The starting design was a helical minibinder of 94 residues, with its third and fourth helices lying against the target, NADH dehydrogenase [ubiquinone] 1 alpha subcomplex subunit 5 from bees (Anthophila).

Target sequence: MAKVLKKTTGLTGLAVCEYPREKLRIIYDRILRVIVHFPKDYVYRKAVEDLAKERKNIIEQNEDVAVIEQKIGQGQIEEVIISAQGELSLIQDMLSQKPWENLMEQAPPNQWAWPPHK

Starting binder: SEEEKRKEREKLRKEFRKKLEEALEESGGSAKEFKRKMEEALKEIFSSERFKEILKAAKRTLEAMFEDASPEELKELARILDFMVSHIINMVIN

Backbone model:
């Protein structure tokens, strides 16, 4: 297998990553390791788990970066890496601050306290 | 300066929070409508190229979270989205 590096991403401020599959795999592995500390019924946890598992599967089943980019559908793999790094940072911040433990949103006095439902 | 950056972050956060509350009220408990309005607000407030890339990833995650949301889950999703947007603002304006 020949390692193929494109010369540029064509995007300002976005450099070509030399080992993008491995970097992205590591980030999603880390995301999945951290997200298990979220409550099981926390809506965000399920969304993150589903996305990370889907993308890890795409990475594992395809060696060609161009194919991975097409299947993910989020632009160049360097863009995906930036997004995944940002999401990991958010997940770590959420784990530190534990917004699910903040009971600002107490059981409402009626079923339509926020927002009104028709 | 650091103070100018902090003021800019706070301005964006307040503007987004206002849009968030409006969308929640106007959606009438519909997760689909809330998601649509929030996508519009994100695009309107965060048009810079760097915000767009990160928010695209966040949008896909939120789409999965929003599809089956109950009215009570919409309140939870609104808090998550507010947290997420605040975090992204801190990442980009630094």
């Amino acid at each position: 297998m020949a390692k193929v590096l494109k010369k540029t991403t064509g995007l300002t401020g976005l450099a070509v990553c030399e080992y993008p599959r491995e970097k992205l795999r590591i980030i999603y592995d880390r995301i999945l390791r951290v997200i298990v500390h979220f409550p099981k019924d926390y809506v965000y946890r399920k969304a993150v788990e589903d996305l990370a598992k889907e993308r890890k599967n795409i990475i594992e089943q395809n060696e060609d970066v161009a194919v991975i980019e097409q299947k993910i559908g989020q632009g160049q793999i360097e863009e995906v890496i930036i997004s995944a790094q940002g999401e990991l940072s958010l997940i770590q911040d959420m784990l530190s601050q534990k917004p699910w433990e903040n009971l600002m949103e107490q059981a409402p006095p009626n079923q339509w306290a926020w927002p009104p439902h028709k | 300066s650091e103070e100018e950056k902090r003021k800019e972050r706070e301005k964006l956060r307040k503007e987004f929070r206002k849009k968030l509350e409006e969308a929640l009220e106007e959606s009438g408990g519909s997760a689909k409508e809330f998601k649509r309005k929030m996508e519009e607000a994100l695009k309107e407030i965060f048009s810079s190229e760097r915000f767009k890339e990160i928010l695209k990833a966040a949008k896909r995650t939120l789409e999965a979270m929003f599809e089956d949301a109950s009215p009570e889950e919409l309140k939870e999703l609104a808090r998550i989205l507010d947290f997420m947007v605040s975090h992204i603002i801190n990442m980009v304006i630094n």

On the binder's third helix, Thr61 hydrogen-bonded to target Glu87, and Met65 rested on target Val43, Tyr44 and Ala47. The fourth helix ran from target Tyr42 and Val43 across to the surface around Leu90 and Asp93. Nothing here was measured: the structures were predicted, and the changes in binding came from a computational model's assessment of them. Each variant was compared with the baseline, meaning the best design up to that point.

The first mutation, A64G in the third helix, was predicted to be neutral. Binder Ala64 had only grazed target Ala47, and glycine made no lasting contact. The methyl group seemed to contribute little, and the starting design remained the baseline.

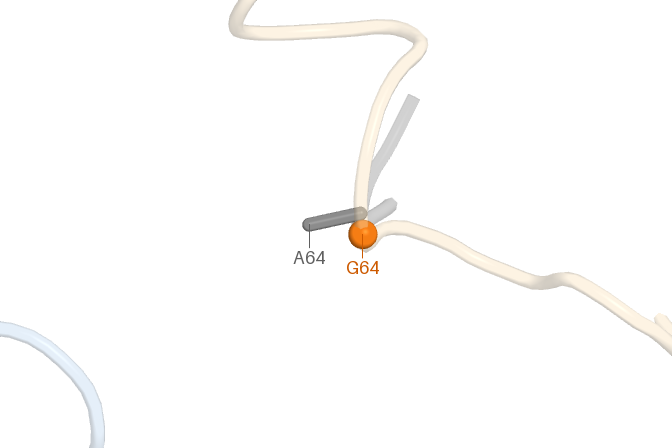
A64G, with the old side chain in gray and the new residue in orange; target residues are blue in close-ups, though none is near enough to appear here. These views use one predicted model apiece and draw its polar contacts as dashes; a bond that most other predictions lack is treated as absent in the text.

With D68Q, further along that helix, computed binding went up sharply. Binder Asp68 had no steady partner, whereas Gln68 lay against target Lys46 and hydrogen-bonded to Asp50. Glutamine is longer and uncharged, so it could probably reach a carboxylate that aspartate would repel. Binder Met65, Glu73 and Met84 gave up some packing, but this variant became the baseline.

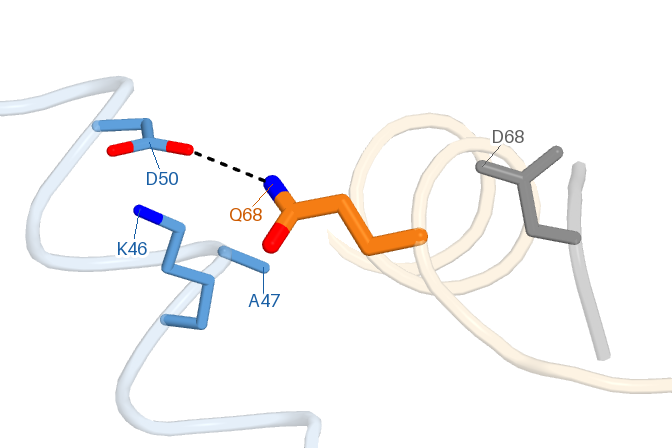
D68Q beside target Lys46, Ala47 and Asp50.

A69L, in the loop after the third helix, was predicted to impair binding severely and was dropped. Leucine settled against target Val43, which alanine had only brushed. That added contact does not explain the loss, though the loop may have had trouble accommodating a larger residue.

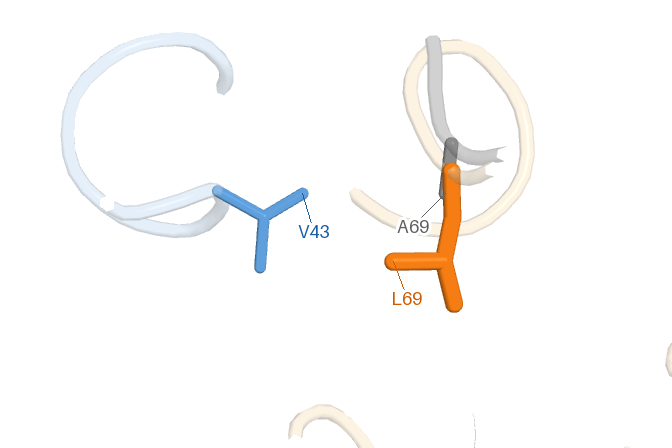
A69L next to target Val43.

Predicted affinity was higher with E53I in the third helix. Binder Glu53 had held its negative charge close to target Glu79. Isoleucine instead packed against Glu79 and Ile82, with a backbone hydrogen bond to target Ser83. Elsewhere, binder Arg60 gained a hydrogen bond to the backbone of target Ile72, and binder Met91 met target Gly86. Trading repulsion for nonpolar contact was the likely benefit, and E53I joined D68Q in the baseline.

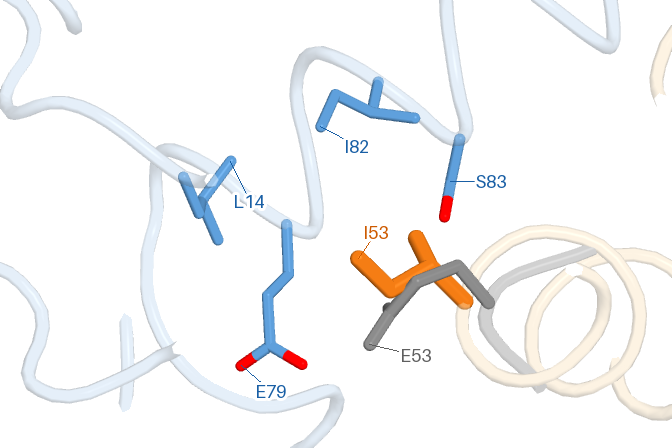
E53I among target Leu14, Glu79, Ile82 and Ser83.

T61L, in the same helix, was predicted to destabilize the complex greatly, so threonine stayed. Binder Thr61 had both touched target Tyr44 and hydrogen-bonded to Glu87. Leucine is bulkier and lacks the hydroxyl for that bond, which offers a plausible explanation. However, the variant could not be placed reliably on the target, so its contacts are unknown.

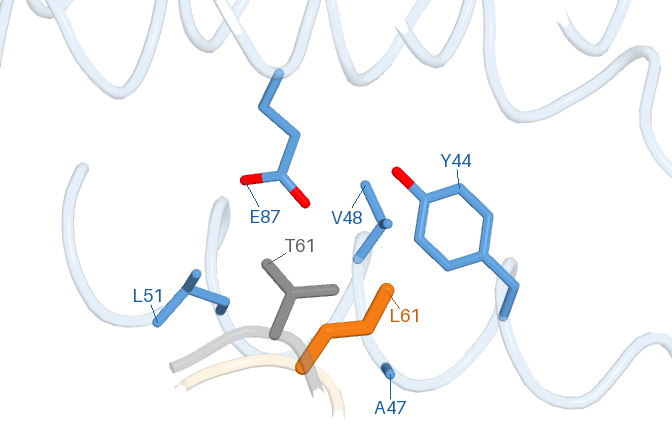
T61L with target Tyr44, Ala47, Val48, Leu51 and Glu87.

In the first helix, E21R lowered predicted affinity and was set aside. Both glutamate and arginine leaned on target Trp112, so the differences lay further off: binder Ile53 lost its contacts with target Ile82 and Ser83, and binder Glu76 parted from target Leu103. The charge reversal may have subtly changed how the binder sat.

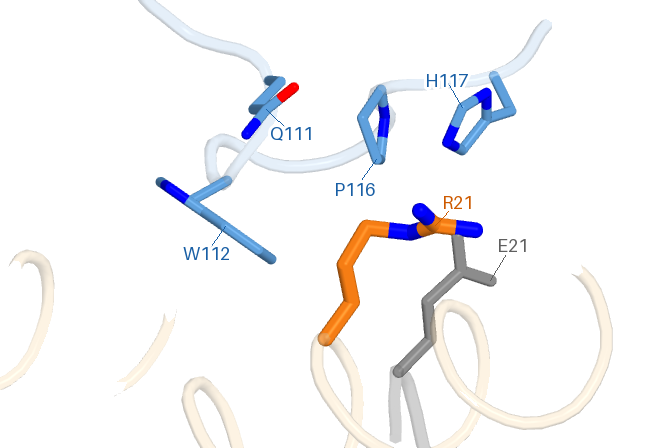
E21R near target Gln111, Trp112, Pro116 and His117.

Computed binding fell steeply with F83H in the fourth helix. Binder Phe83 had spread across target Leu90, Asp93, Met94, Gln97 and Pro99, of which histidine kept only Pro99. Binder Gln68 also lost its hold on target Lys46 and Asp50. A smaller, more polar ring appeared to be a poor match for this largely nonpolar patch, and phenylalanine was retained.

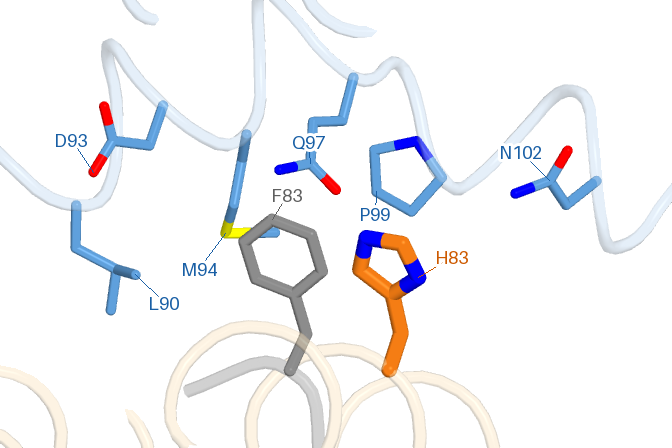
F83H surrounded by target Leu90, Asp93, Met94, Gln97, Pro99 and Asn102.

One helical turn away, H87R was predicted to be strongly deleterious. Binder His87 had nestled against target Ser89, Leu90 and Asp93, making hydrogen bonds to Ser89, Asp93 and the Leu90 backbone. Arginine kept the Leu90 packing and formed a salt bridge with Asp93, but let go of Ser89. The new charge pair apparently could not replace histidine's compact network, and the baseline stood.

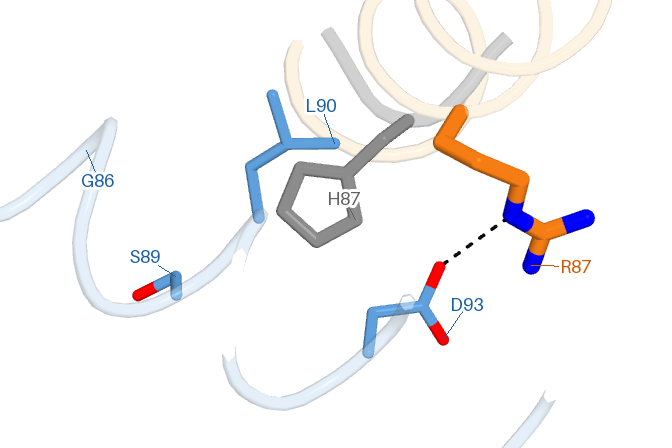
H87R facing target Gly86, Ser89, Leu90 and Asp93.

R79Y, also in the fourth helix, gave a much lower predicted affinity and was discarded. Binder Arg79 had rested on target Leu103, and tyrosine extended that contact to Trp114 and Pro116. But the binder shifted, and its Arg60 lost the hydrogen bond to the backbone of target Ile72. The ring may have won local packing at the expense of the overall fit.

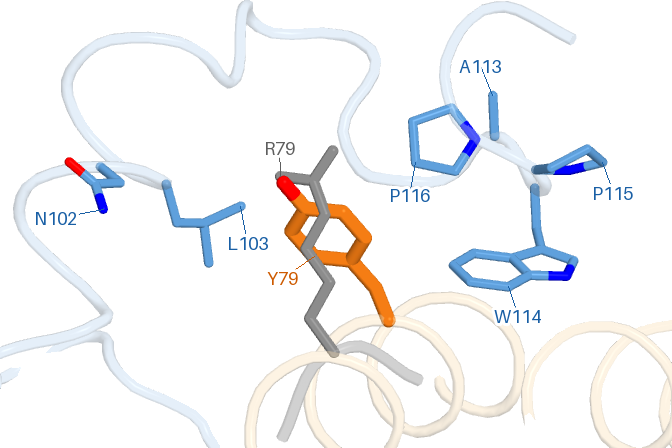
R79Y with nearby target residues, including Leu103, Trp114 and Pro116.

Back at binder position 87, H87L was predicted to impair binding badly. Leucine packed against target Leu90, Asp93, Met94 and Gln97, and binder Met84 gained packing too, but histidine's hydrogen bonds were gone. Together with the arginine variant, this suggested that the site favored precisely placed polar atoms over either charge or hydrophobic surface alone. His87 stayed.

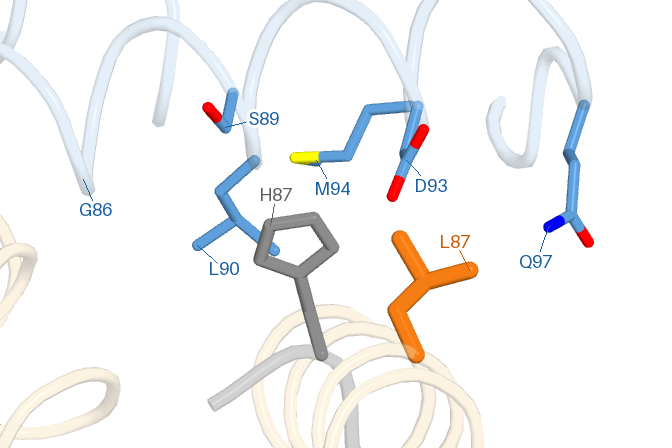
H87L amid target Gly86, Ser89, Leu90, Asp93, Met94 and Gln97.

Computed binding went down with L20W in the first helix, and the mutation was not kept. Neither leucine nor tryptophan held a steady target contact in this comparison, but the hydrogen bond from binder Gln68 to target Asp50 disappeared. The effect was presumably indirect, by a route the contacts do not reveal.

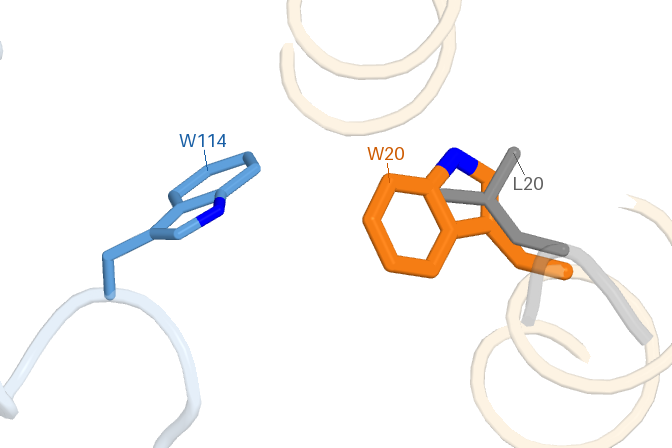
L20W and target Trp114.

A58H, in the third helix, was predicted to stabilize the complex. Where binder Ala58 had made no consistent contact, histidine reached target Gly86, Glu87 and Leu90 and hydrogen-bonded to Glu87. Binder Thr61 now packed against that glutamate too, and binder Lys56 formed a salt bridge with target Glu79, although binder Ile53 and Gln68 lost some contacts. The ring probably filled unused space while giving the carboxylate a polar partner. A58H was carried forward with D68Q and E53I.

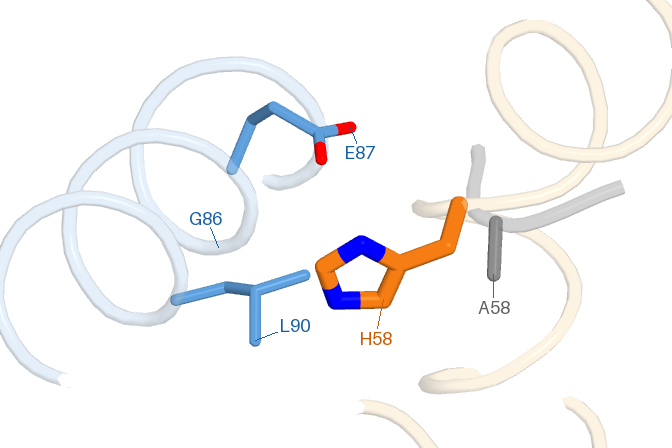
A58H alongside target Gly86, Glu87 and Leu90.

Predicted affinity was essentially unchanged by E73Q in the fourth helix, so the baseline held. Glutamine lay against target Val43 as glutamate had, suggesting that this contact did not depend on the negative charge.

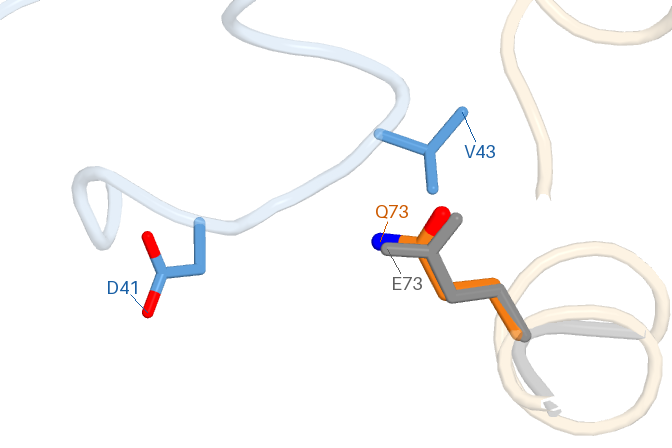
E73Q near target Asp41 and Val43.

Trimming a side chain in the first helix with L24A was likewise predicted to be neutral, and it was not adopted. Binder Leu24 had packed against target Trp112, while alanine merely skimmed Trp114 and Pro116. Binder Gln68 regained its contact with target Lys46, so either the changes offset each other or the leucine contributed little.

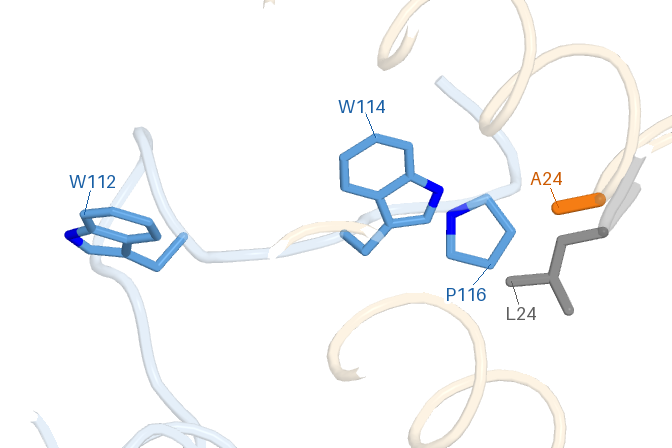
L24A with target Trp112, Trp114 and Pro116.

The loop mutation A69V left computed binding about where it was, and alanine stayed. Valine, like alanine, made only glancing contact with target Val43, while binder Gln68 exchanged its hydrogen bond to target Asp50 for packing against Lys46. The loop seemed to tolerate valine better than the longer leucine, though the two were tried on different baselines.

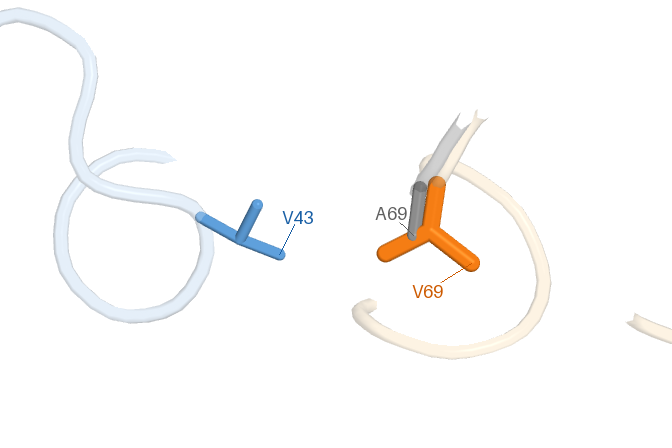
A69V beside target Val43.

E76W, in the fourth helix, was predicted to be highly deleterious and was rejected. Binder Glu76 had sat against target Tyr42 and Val43 and hydrogen-bonded to the Val43 backbone. Tryptophan kept only the Tyr42 contact, and the links from binder Lys56 to target Glu79 and from binder Gln68 to target Asp50 also broke. An indole cannot accept a backbone hydrogen bond as a carboxylate does, and its bulk may have disturbed the wider interface.

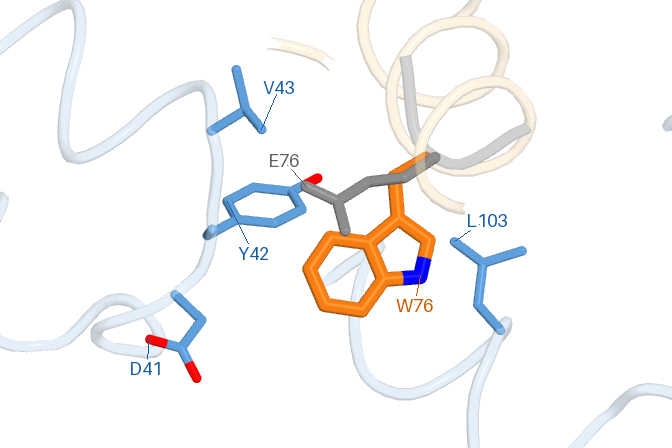
E76W among target Asp41, Tyr42, Val43 and Leu103.

The best design overall combined E53I, A58H and D68Q, all in the third helix. Its predicted affinity was far higher than that of the start, and its interface was modelled with confidence.

Final binder: SEEEKRKEREKLRKEFRKKLEEALEESGGSAKEFKRKMEEALKEIFSSERFKIILKAHKRTLEAMFEQASPEELKELARILDFMVSHIINMVIN

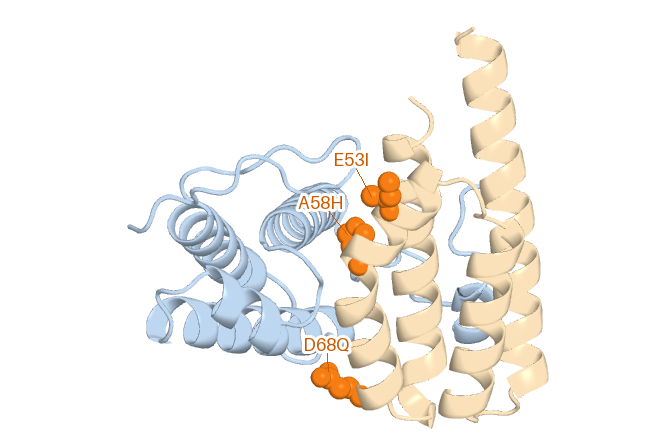
The final complex, with the target in pale blue, the binder in pale orange and the side chains changed by E53I, A58H and D68Q as orange spheres.

Against this target, the predictions favored a third helix that suits an acidic surface. That meant glutamine at binder position 68 to reach target Asp50, which brought the largest gain, along with histidine at 58 and threonine at 61 to hydrogen-bond to target Glu87. Near target Glu79, a nonpolar side chain at binder position 53 was preferred to an acidic one.

On the fourth helix, they favored keeping a broad nonpolar ring at 83 for the patch around target Leu90 and Met94, histidine at 87 for target Ser89 and Asp93, and glutamate at 76 for the backbone of target Val43. Binder positions 24, 64 and 73 tolerated the substitutions tried. The models argued against placing acids beside the target's acids, reversing the charge at 21, and introducing leucine at 69 or large aromatic rings at 20 and 79. They also strongly disfavored exchanging the hydrogen-bonding side chains at 61, 76 and 87 for hydrophobic bulk.